The target is an Asp23/Gls24 family envelope stress response protein from Mycoplasmatota.

Target sequence: MEHVSVNTKMNFSFNVELKVIREAILSIQKKINTIKFDKNFLLLLNSPKTNVSISMNYKIKNIKDFAFETKRLIFLIEQKVFSLINTKPININLVFEGIINENQ

Starting binder: QELEEALREAIESVLEDIGDDELEIYDDEDDIWAVIVVDEDDVEEVARRLAELVEELAAEGKLDRPIYTFIFRRRDEQ

In silico complex, binder last:
């Protein structure tokens, strides 16, 4: 099972499985209705297995909020990852897919 | 400055046909933003390669700020 190795200041380490990180990021979707992101986003482990990169397709509700919603999504992803592995992701790639179609 | 140039060179090496107006890099004090326009069929491969490029930069000690990339699909008028 793929995992991130997290070193602590107390001379021991522990592992965080990628599936735990994925579930944490997916939980963002439950609290936001102005952003819709693809649940099959890429979650890639770096070579030393100390961090991850994320690539995610997303849509937003209102194009006038593009900059705000995009930065909000980045912030939320960073918060979830930081809470698990005590560092920000190496890189977040976002693929803008357009507007959420809520009518008709 | 040095990170911006390294990032541009790495991206251009992977995306050989990328034009000047299809890659913009914004360097400010807190982070670096790359905006990249790619063909729809290339999006997943580009995303994977970008993660590898950032890892290479980190291994070289060149990452001193967060890097965010925005990938836009090229809208072809065929």
């Amino acid at each position: 099972m793929e995992h991130v190795s997290v070193n602590t200041k107390m001379n021991f380490s522990f592992n965080v499985e990628l599936k735990v990180i994925r579930e944490a990021i997916l939980s963002i979707q439950k609290k936001i209705n102005t952003i819709k992101f693809d649940k099959n986003f890429l979650l890639l482990l770096n070579s030393p297995k100390t961090n991850v990169s994320i690539s995610m397709n997303y849509k937003i509700k209102n194009i006038k909020d593009f900059a705000f919603e995009t930065k909000r999504l980045i912030f939320l992803i960073e918060q979830k990852v930081f809470s698990l592995i005590n560092t920000k992701p190496i890189n977040i790639n976002l693929v803008f897919e357009g507007i959420i179609n809520e009518n008709q | 400055q040095e990170l911006e140039e390294a990032l541009r060179e790495a991206i251009e090496s992977v995306l050989e046909d990328i034009g000047d107006d299809e890659l913009e890099i914004y360097d400010d004090e807190d982070d670096i933003w790359a905006v990249i326009v790619v063909d729809e069929d290339d999006v997943e491969e580009v995303a994977r390669r970008l993660a590898e490029l950032v890892e290479e930069l980190a291994a070289e000690g060149k990452l001193d700020r967060p890097i965010y990339t925005f990938i836009f699909r090229r809208r072809d008028e065929q």

Every structure here is a prediction, and every binding outcome is inferred from those structures rather than measured.

## Step 1: Positions 70 and 73

What does Phe70→Glu/Arg73→Met do in the binder's third strand? The variant is predicted to bind far better and becomes the running best. Phe70 lies against target Thr70, Ile74 and Leu94, whereas Glu70 meets target Phe66 and hydrogen-bonds to Tyr58, whose hydroxyl is a natural partner for a carboxylate. Met73 gives up arginine's salt bridge to target Glu97 but still touches it, and binder Trp33 gains contact with target Thr70. The new hydrogen bond may explain the gain, though neither mutation is tested alone.

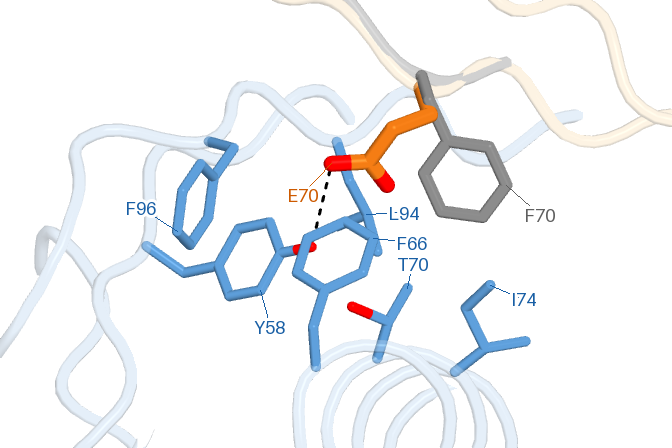
Phe70→Glu, with the old side chain gray, the new one orange, and target residues including Tyr58, Phe66 and Thr70 blue. These views use one predicted model apiece and draw its polar contacts as dashes; some don't hold up in repeat predictions, and the text doesn't count them.

## Step 2: Positions 44 and 55

How does Glu44→Asp/Glu55→Arg fare in the binder's second helix? It underperforms by a wide margin in silico and is dropped. Arg55 trades glutamate's hydrogen bonds with target Ser47 for one to the Leu45 backbone, and the shorter Asp44 loses a faint contact with target Leu42. Binder Arg48 also leaves Leu42, and binder Ile67 loses its hydrogen bond to target Asn91, suggesting a broader disturbance.

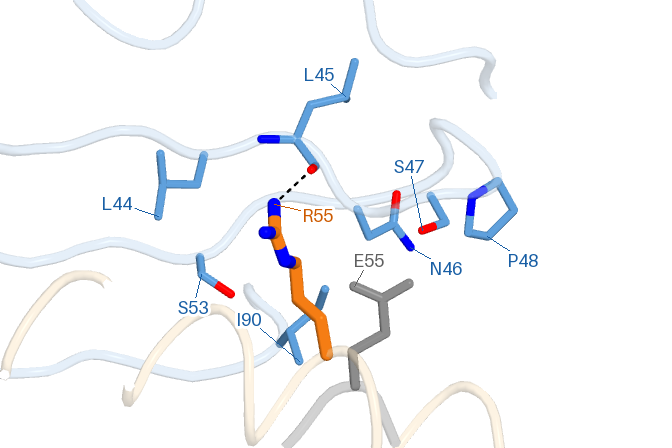
Glu55→Arg near target Leu45, Asn46, Ser47 and Ile90.

## Step 3: Positions 55 and 69

What follows from Glu55→Leu/Thr69→Ile? The design is predicted to bind better, and both mutations carry forward. On the helix, Leu55 exchanges the hydrogen bonds to target Ser47 for contact with Leu44 and Ser53. On the strand, Ile69 keeps the backbone pairing with target Ile92 and Leu94 and rests on Asn93 without threonine's hydrogen bond.

Binder Ala58 now reaches target Ile90, and binder Arg75 bonds to the target's Glu97 backbone, while the links from binder Trp33 to target Thr70 and binder Ile67 to target Asn91 lapse. Added nonpolar packing plausibly outweighs the lost polar contacts.

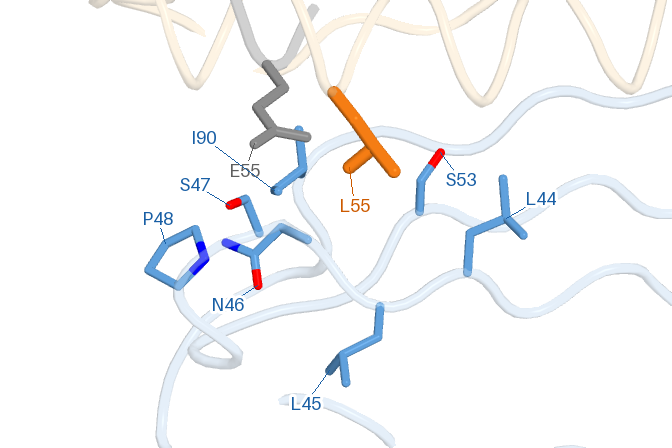
Glu55→Leu among target Leu44, Asn46, Ser47 and Ser53.

## Step 4: Positions 48 and 69

Does Arg48→Leu/Ile69→Leu change the prediction? Yes, the pair underperforms the running best and is set aside. Helix residue 48 still touches target Leu42, and strand residue 69 keeps its backbone bonds. Binder Ala58 loses target Ile90, but the contacts otherwise explain little.

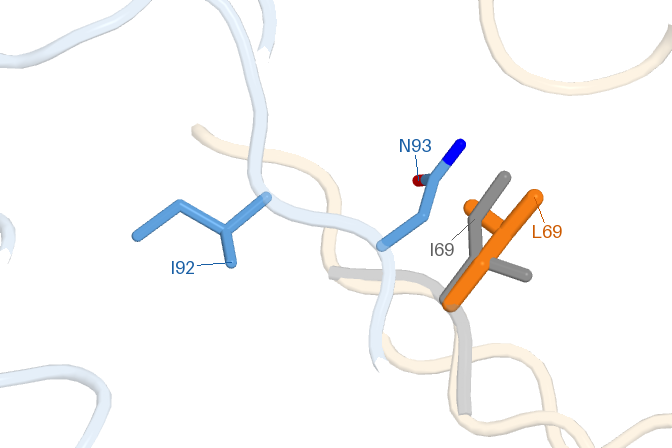
Ile69→Leu beside target Ile92 and Asn93.

## Step 5: Position 35

What about Val35→Phe in the binder's second strand? Predicted binding is about the same, so valine stays. Neither side chain makes lasting contact with the target, which probably leaves the added ring nothing to contribute.

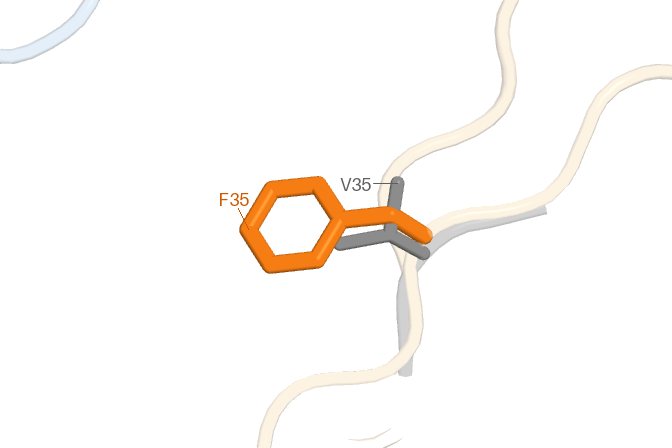
Val35→Phe, with no target residue near enough to draw.

## Step 6: Positions 54 and 55

How does the second helix take Val54→Arg/Leu55→Phe? The variant is predicted to bind far worse and is discarded. In the running best, Val54 sits against target Asn91, and Leu55 against target Leu44, Asn46 and Ser53. The variant has no reliable placement on the target, so its contacts are unknown. Larger side chains may crowd this face of the helix.

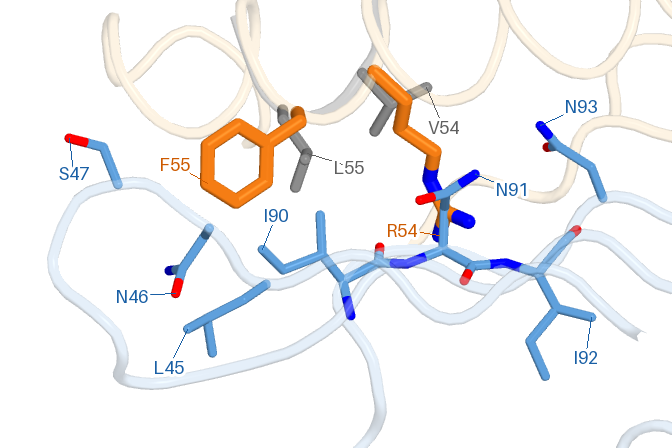
Val54→Arg/Leu55→Phe laid onto the earlier design's pose, near target Asn46, Ile90 and Asn91.

## Step 7: Positions 54 and 71

What happens with Val54→Asn/Ile71→Trp? It underperforms heavily in silico, and the running best stands. Binder Ile71 pairs its backbone with target Leu94 and Phe96 and lays its side chain on Val95. After the mutations, the bound arrangement is uncertain. Either the bulky indole or the polar amide facing target Asn91 could be responsible.

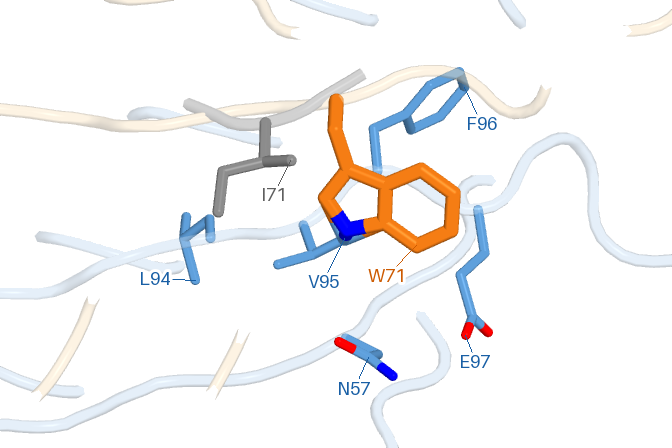
Ile71→Trp with target Asn57, Leu94, Val95 and Phe96.

## Step 8: Position 71

And Ile71→Leu alone? It performs about level with the running best in silico and is not adopted. Leucine preserves both the backbone pairing and the contact with target Val95, so this position appears to accept a differently branched aliphatic side chain of equal size.

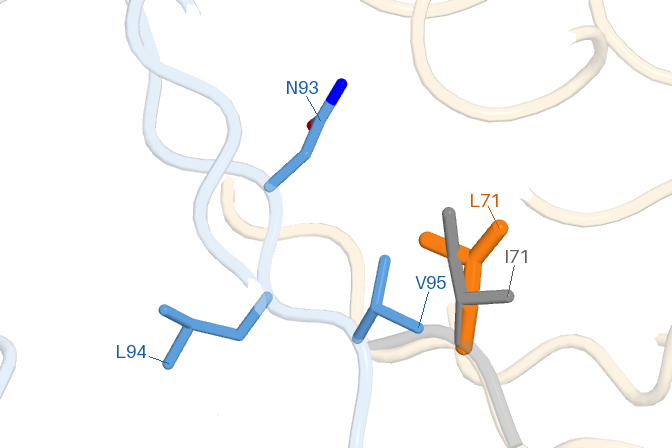
Ile71→Leu beside target Asn93, Leu94 and Val95.

## Step 9: Positions 58 and 69

Where does Ala58→Ile/Ile69→Tyr lead? Predicted binding is far worse, and neither mutation is kept. Beforehand, helix residue Ala58 touches target Ile90 and strand residue Ile69 covers target Asn93. Afterwards, no dependable complex emerges. Both mutations add volume, perhaps more than the interface can hold.

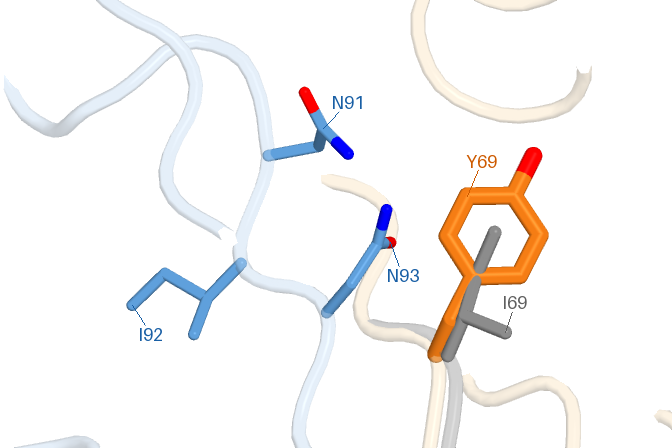
Ile69→Tyr near target Asn91, Ile92 and Asn93.

## Step 10: Positions 69 and 71

How does Ile69→Leu/Ile71→Leu compare? The computed outcome is essentially unchanged, and the isoleucines remain. Both leucines maintain the strand pairing, along with the contacts to target Asn93 and Val95. Since Leu69 is tolerated here, Arg48→Leu becomes the likelier cause of the decline in step 4, although it is never isolated.

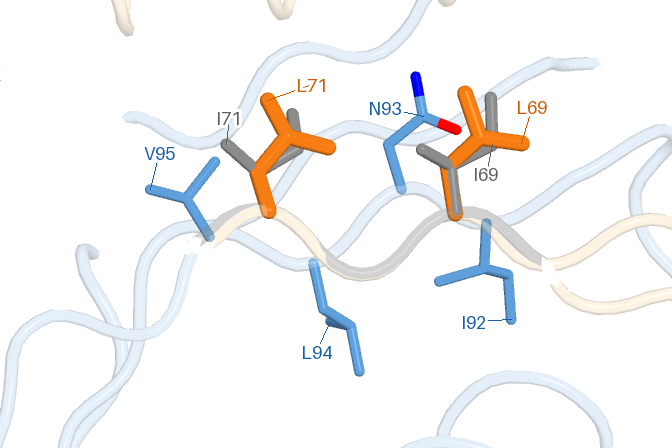
Ile69→Leu/Ile71→Leu along target Ile92 to Val95.

## Step 11: Positions 68 and 71

What is the effect of Tyr68→His/Ile71→Tyr in the third strand? This design is predicted to bind much worse and goes no further. Binder Tyr68 leans on target Ile74 and hydrogen-bonds to Glu78. The shorter histidine may not reach that partner, and a ring at 71 may fit poorly against target Val95. The variant's position is too uncertain to tell.

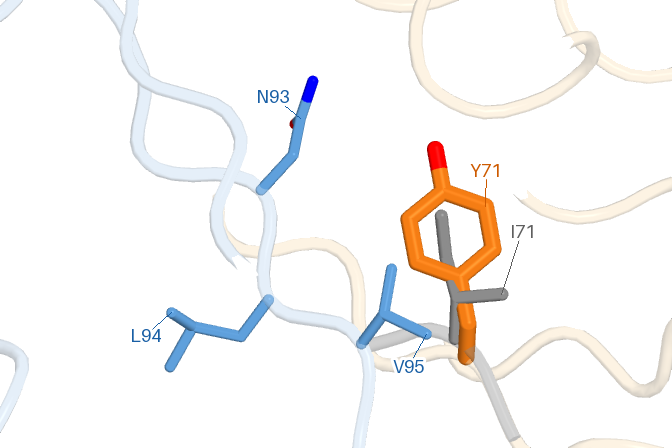
Ile71→Tyr next to target Asn93, Leu94 and Val95.

## Step 12: Position 16

What does Glu16→Pro do in a binder loop? It outperforms the running best in silico and takes its place. Neither residue has a stable contact with the target, yet new contacts appear elsewhere. Binder Ile67 pairs its backbone with target Ile90, binder Leu55 also reaches Ile90, and the backbone of binder Ala47 bonds to target Asn93. Proline restricts backbone motion, so it may act indirectly by settling the binder's fold.

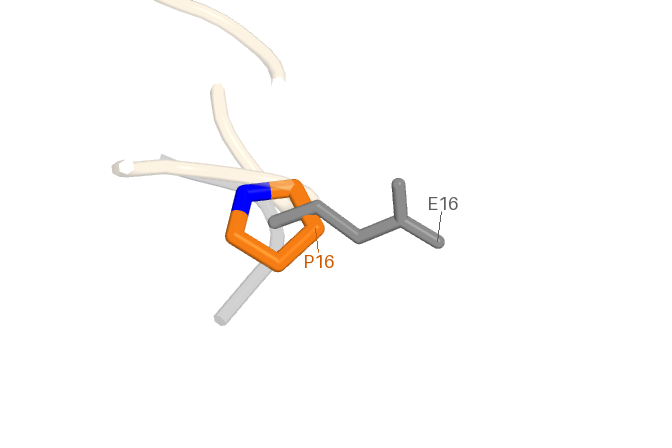
Glu16→Pro, with no target residue close enough to show.

## Step 13: Positions 47 and 50

How does Ala47→Thr/Leu50→Phe fare in the second helix? In silico it underperforms severely, so it is left behind. Both original residues lie by target Asn93, with Ala47 bonding through its backbone and Leu50 just grazing it. The variant cannot be placed with confidence, possibly because the larger side chains hold the helix away.

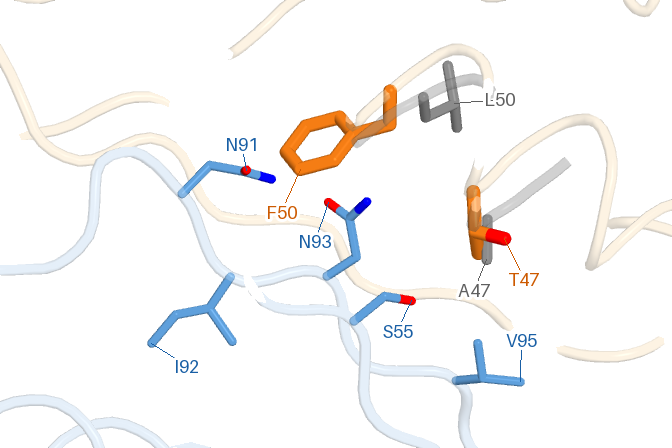
Ala47→Thr/Leu50→Phe laid onto the earlier design's pose, near target Ser55, Asn93 and Val95.

## Step 14: Positions 51 and 68

What comes of Ala51→Val/Tyr68→Asp? The pair is predicted to bind far worse and is not retained. Helix residue Ala51 brushes target Leu42, Leu44, Ser53, Asn91 and Asn93, which suggests little room for valine. Asp68 removes the ring that meets target Ile74 and Ile92 and would put a negative charge near Glu78. Without a trustworthy model of this complex, both explanations remain tentative.

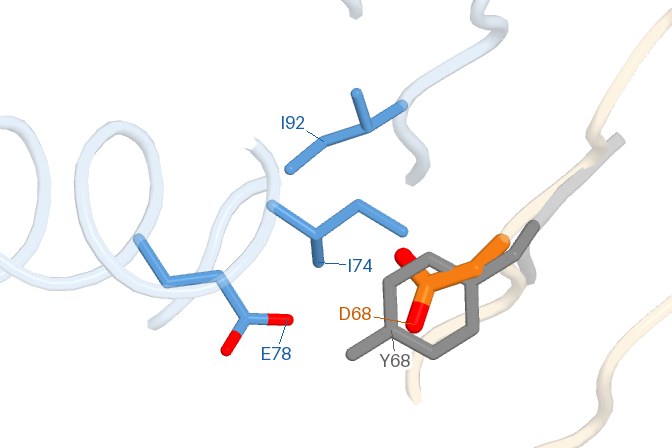
Tyr68→Asp with target Ile74, Glu78 and Ile92.

## Step 15: Position 72

Does Phe72→Gln make a difference in the third strand? It is predicted to bind worse, so phenylalanine stays. Phe72 nestles against target Phe66 and Phe96, whereas glutamine only skims Phe66. Binder Ile67 also loses contact with target Asn91. This single mutation suggests that the target's aromatic patch prefers a ring to a polar amide.

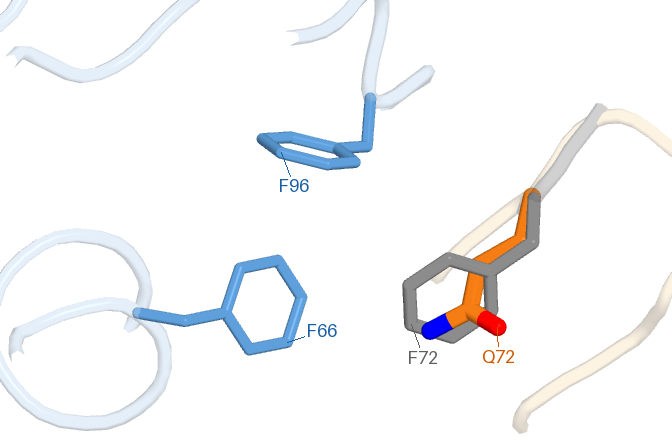
Phe72→Gln beside target Phe66 and Phe96.

## Step 16: Positions 43 and 70

What results from Val43→Ala/Glu70→Arg? The variant greatly underperforms in silico, leaving the running best unchanged. On the helix, alanine keeps only a trace of valine's contact with target Val95. Arg70 loses the hydrogen bond to target Tyr58 and the contact with Phe66, and hardly reaches target Thr70 and Leu94. A regained hydrogen bond from binder Ile67 to target Asn91 apparently does not compensate.

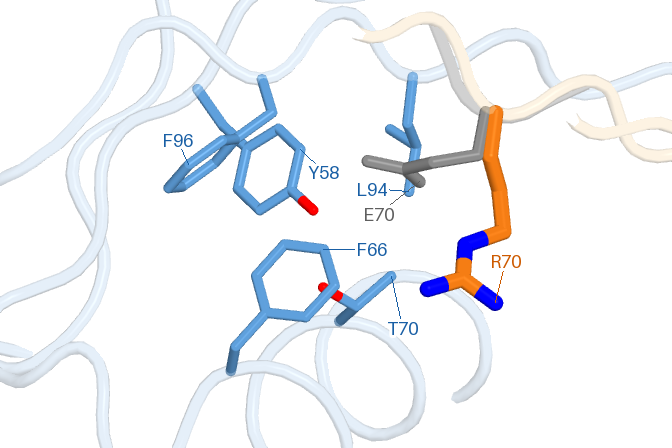
Glu70→Arg among target Tyr58, Phe66, Thr70 and Leu94.

## What the predictions favor

The best design overall comes from step 12. It carries Glu16→Pro/Glu55→Leu/Thr69→Ile/Phe70→Glu/Arg73→Met and is predicted to bind far better than the start, with a confidently modelled interface.

Final binder: QELEEALREAIESVLPDIGDDELEIYDDEDDIWAVIVVDEDDVEEVARRLAELVLELAAEGKLDRPIYIEIFMRRDEQ

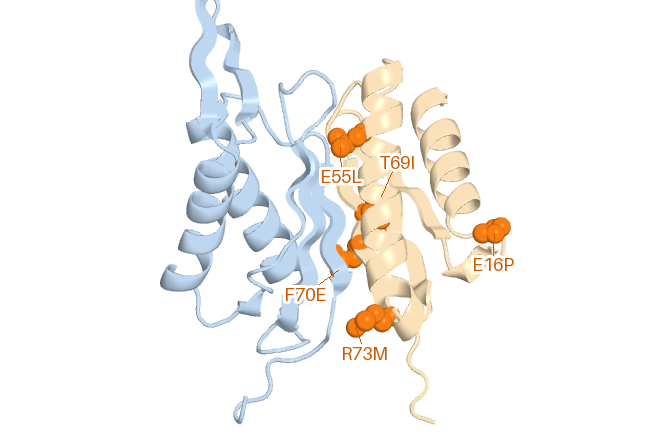
The final complex, with the target pale blue, the binder pale orange, and side chains that differ from the start as orange spheres.

The predictions favor a binder strand, residues 67 to 71, that pairs its backbone with the target from Ile90 to Phe96. Isoleucine or leucine suits binder positions 69 and 71. Alongside them, the favored design has Tyr68 for target Ile74 and Glu78, Glu70 for target Tyr58, and Phe72 for target Phe66 and Phe96.

On the binder's second helix, the predictions favor small residues at 47, 51 and 58, valine at 43 and 54, arginine at 48 and leucine at 55, though these preferences rest on paired mutations. Away from the interface, proline at 16 improves predicted binding.

The changes to avoid, by the same predictions, are extra bulk on the helix's contact face, aromatic rings at 69 or 71, arginine at 55 or 70, and smaller polar replacements for the rings at 68 and 72.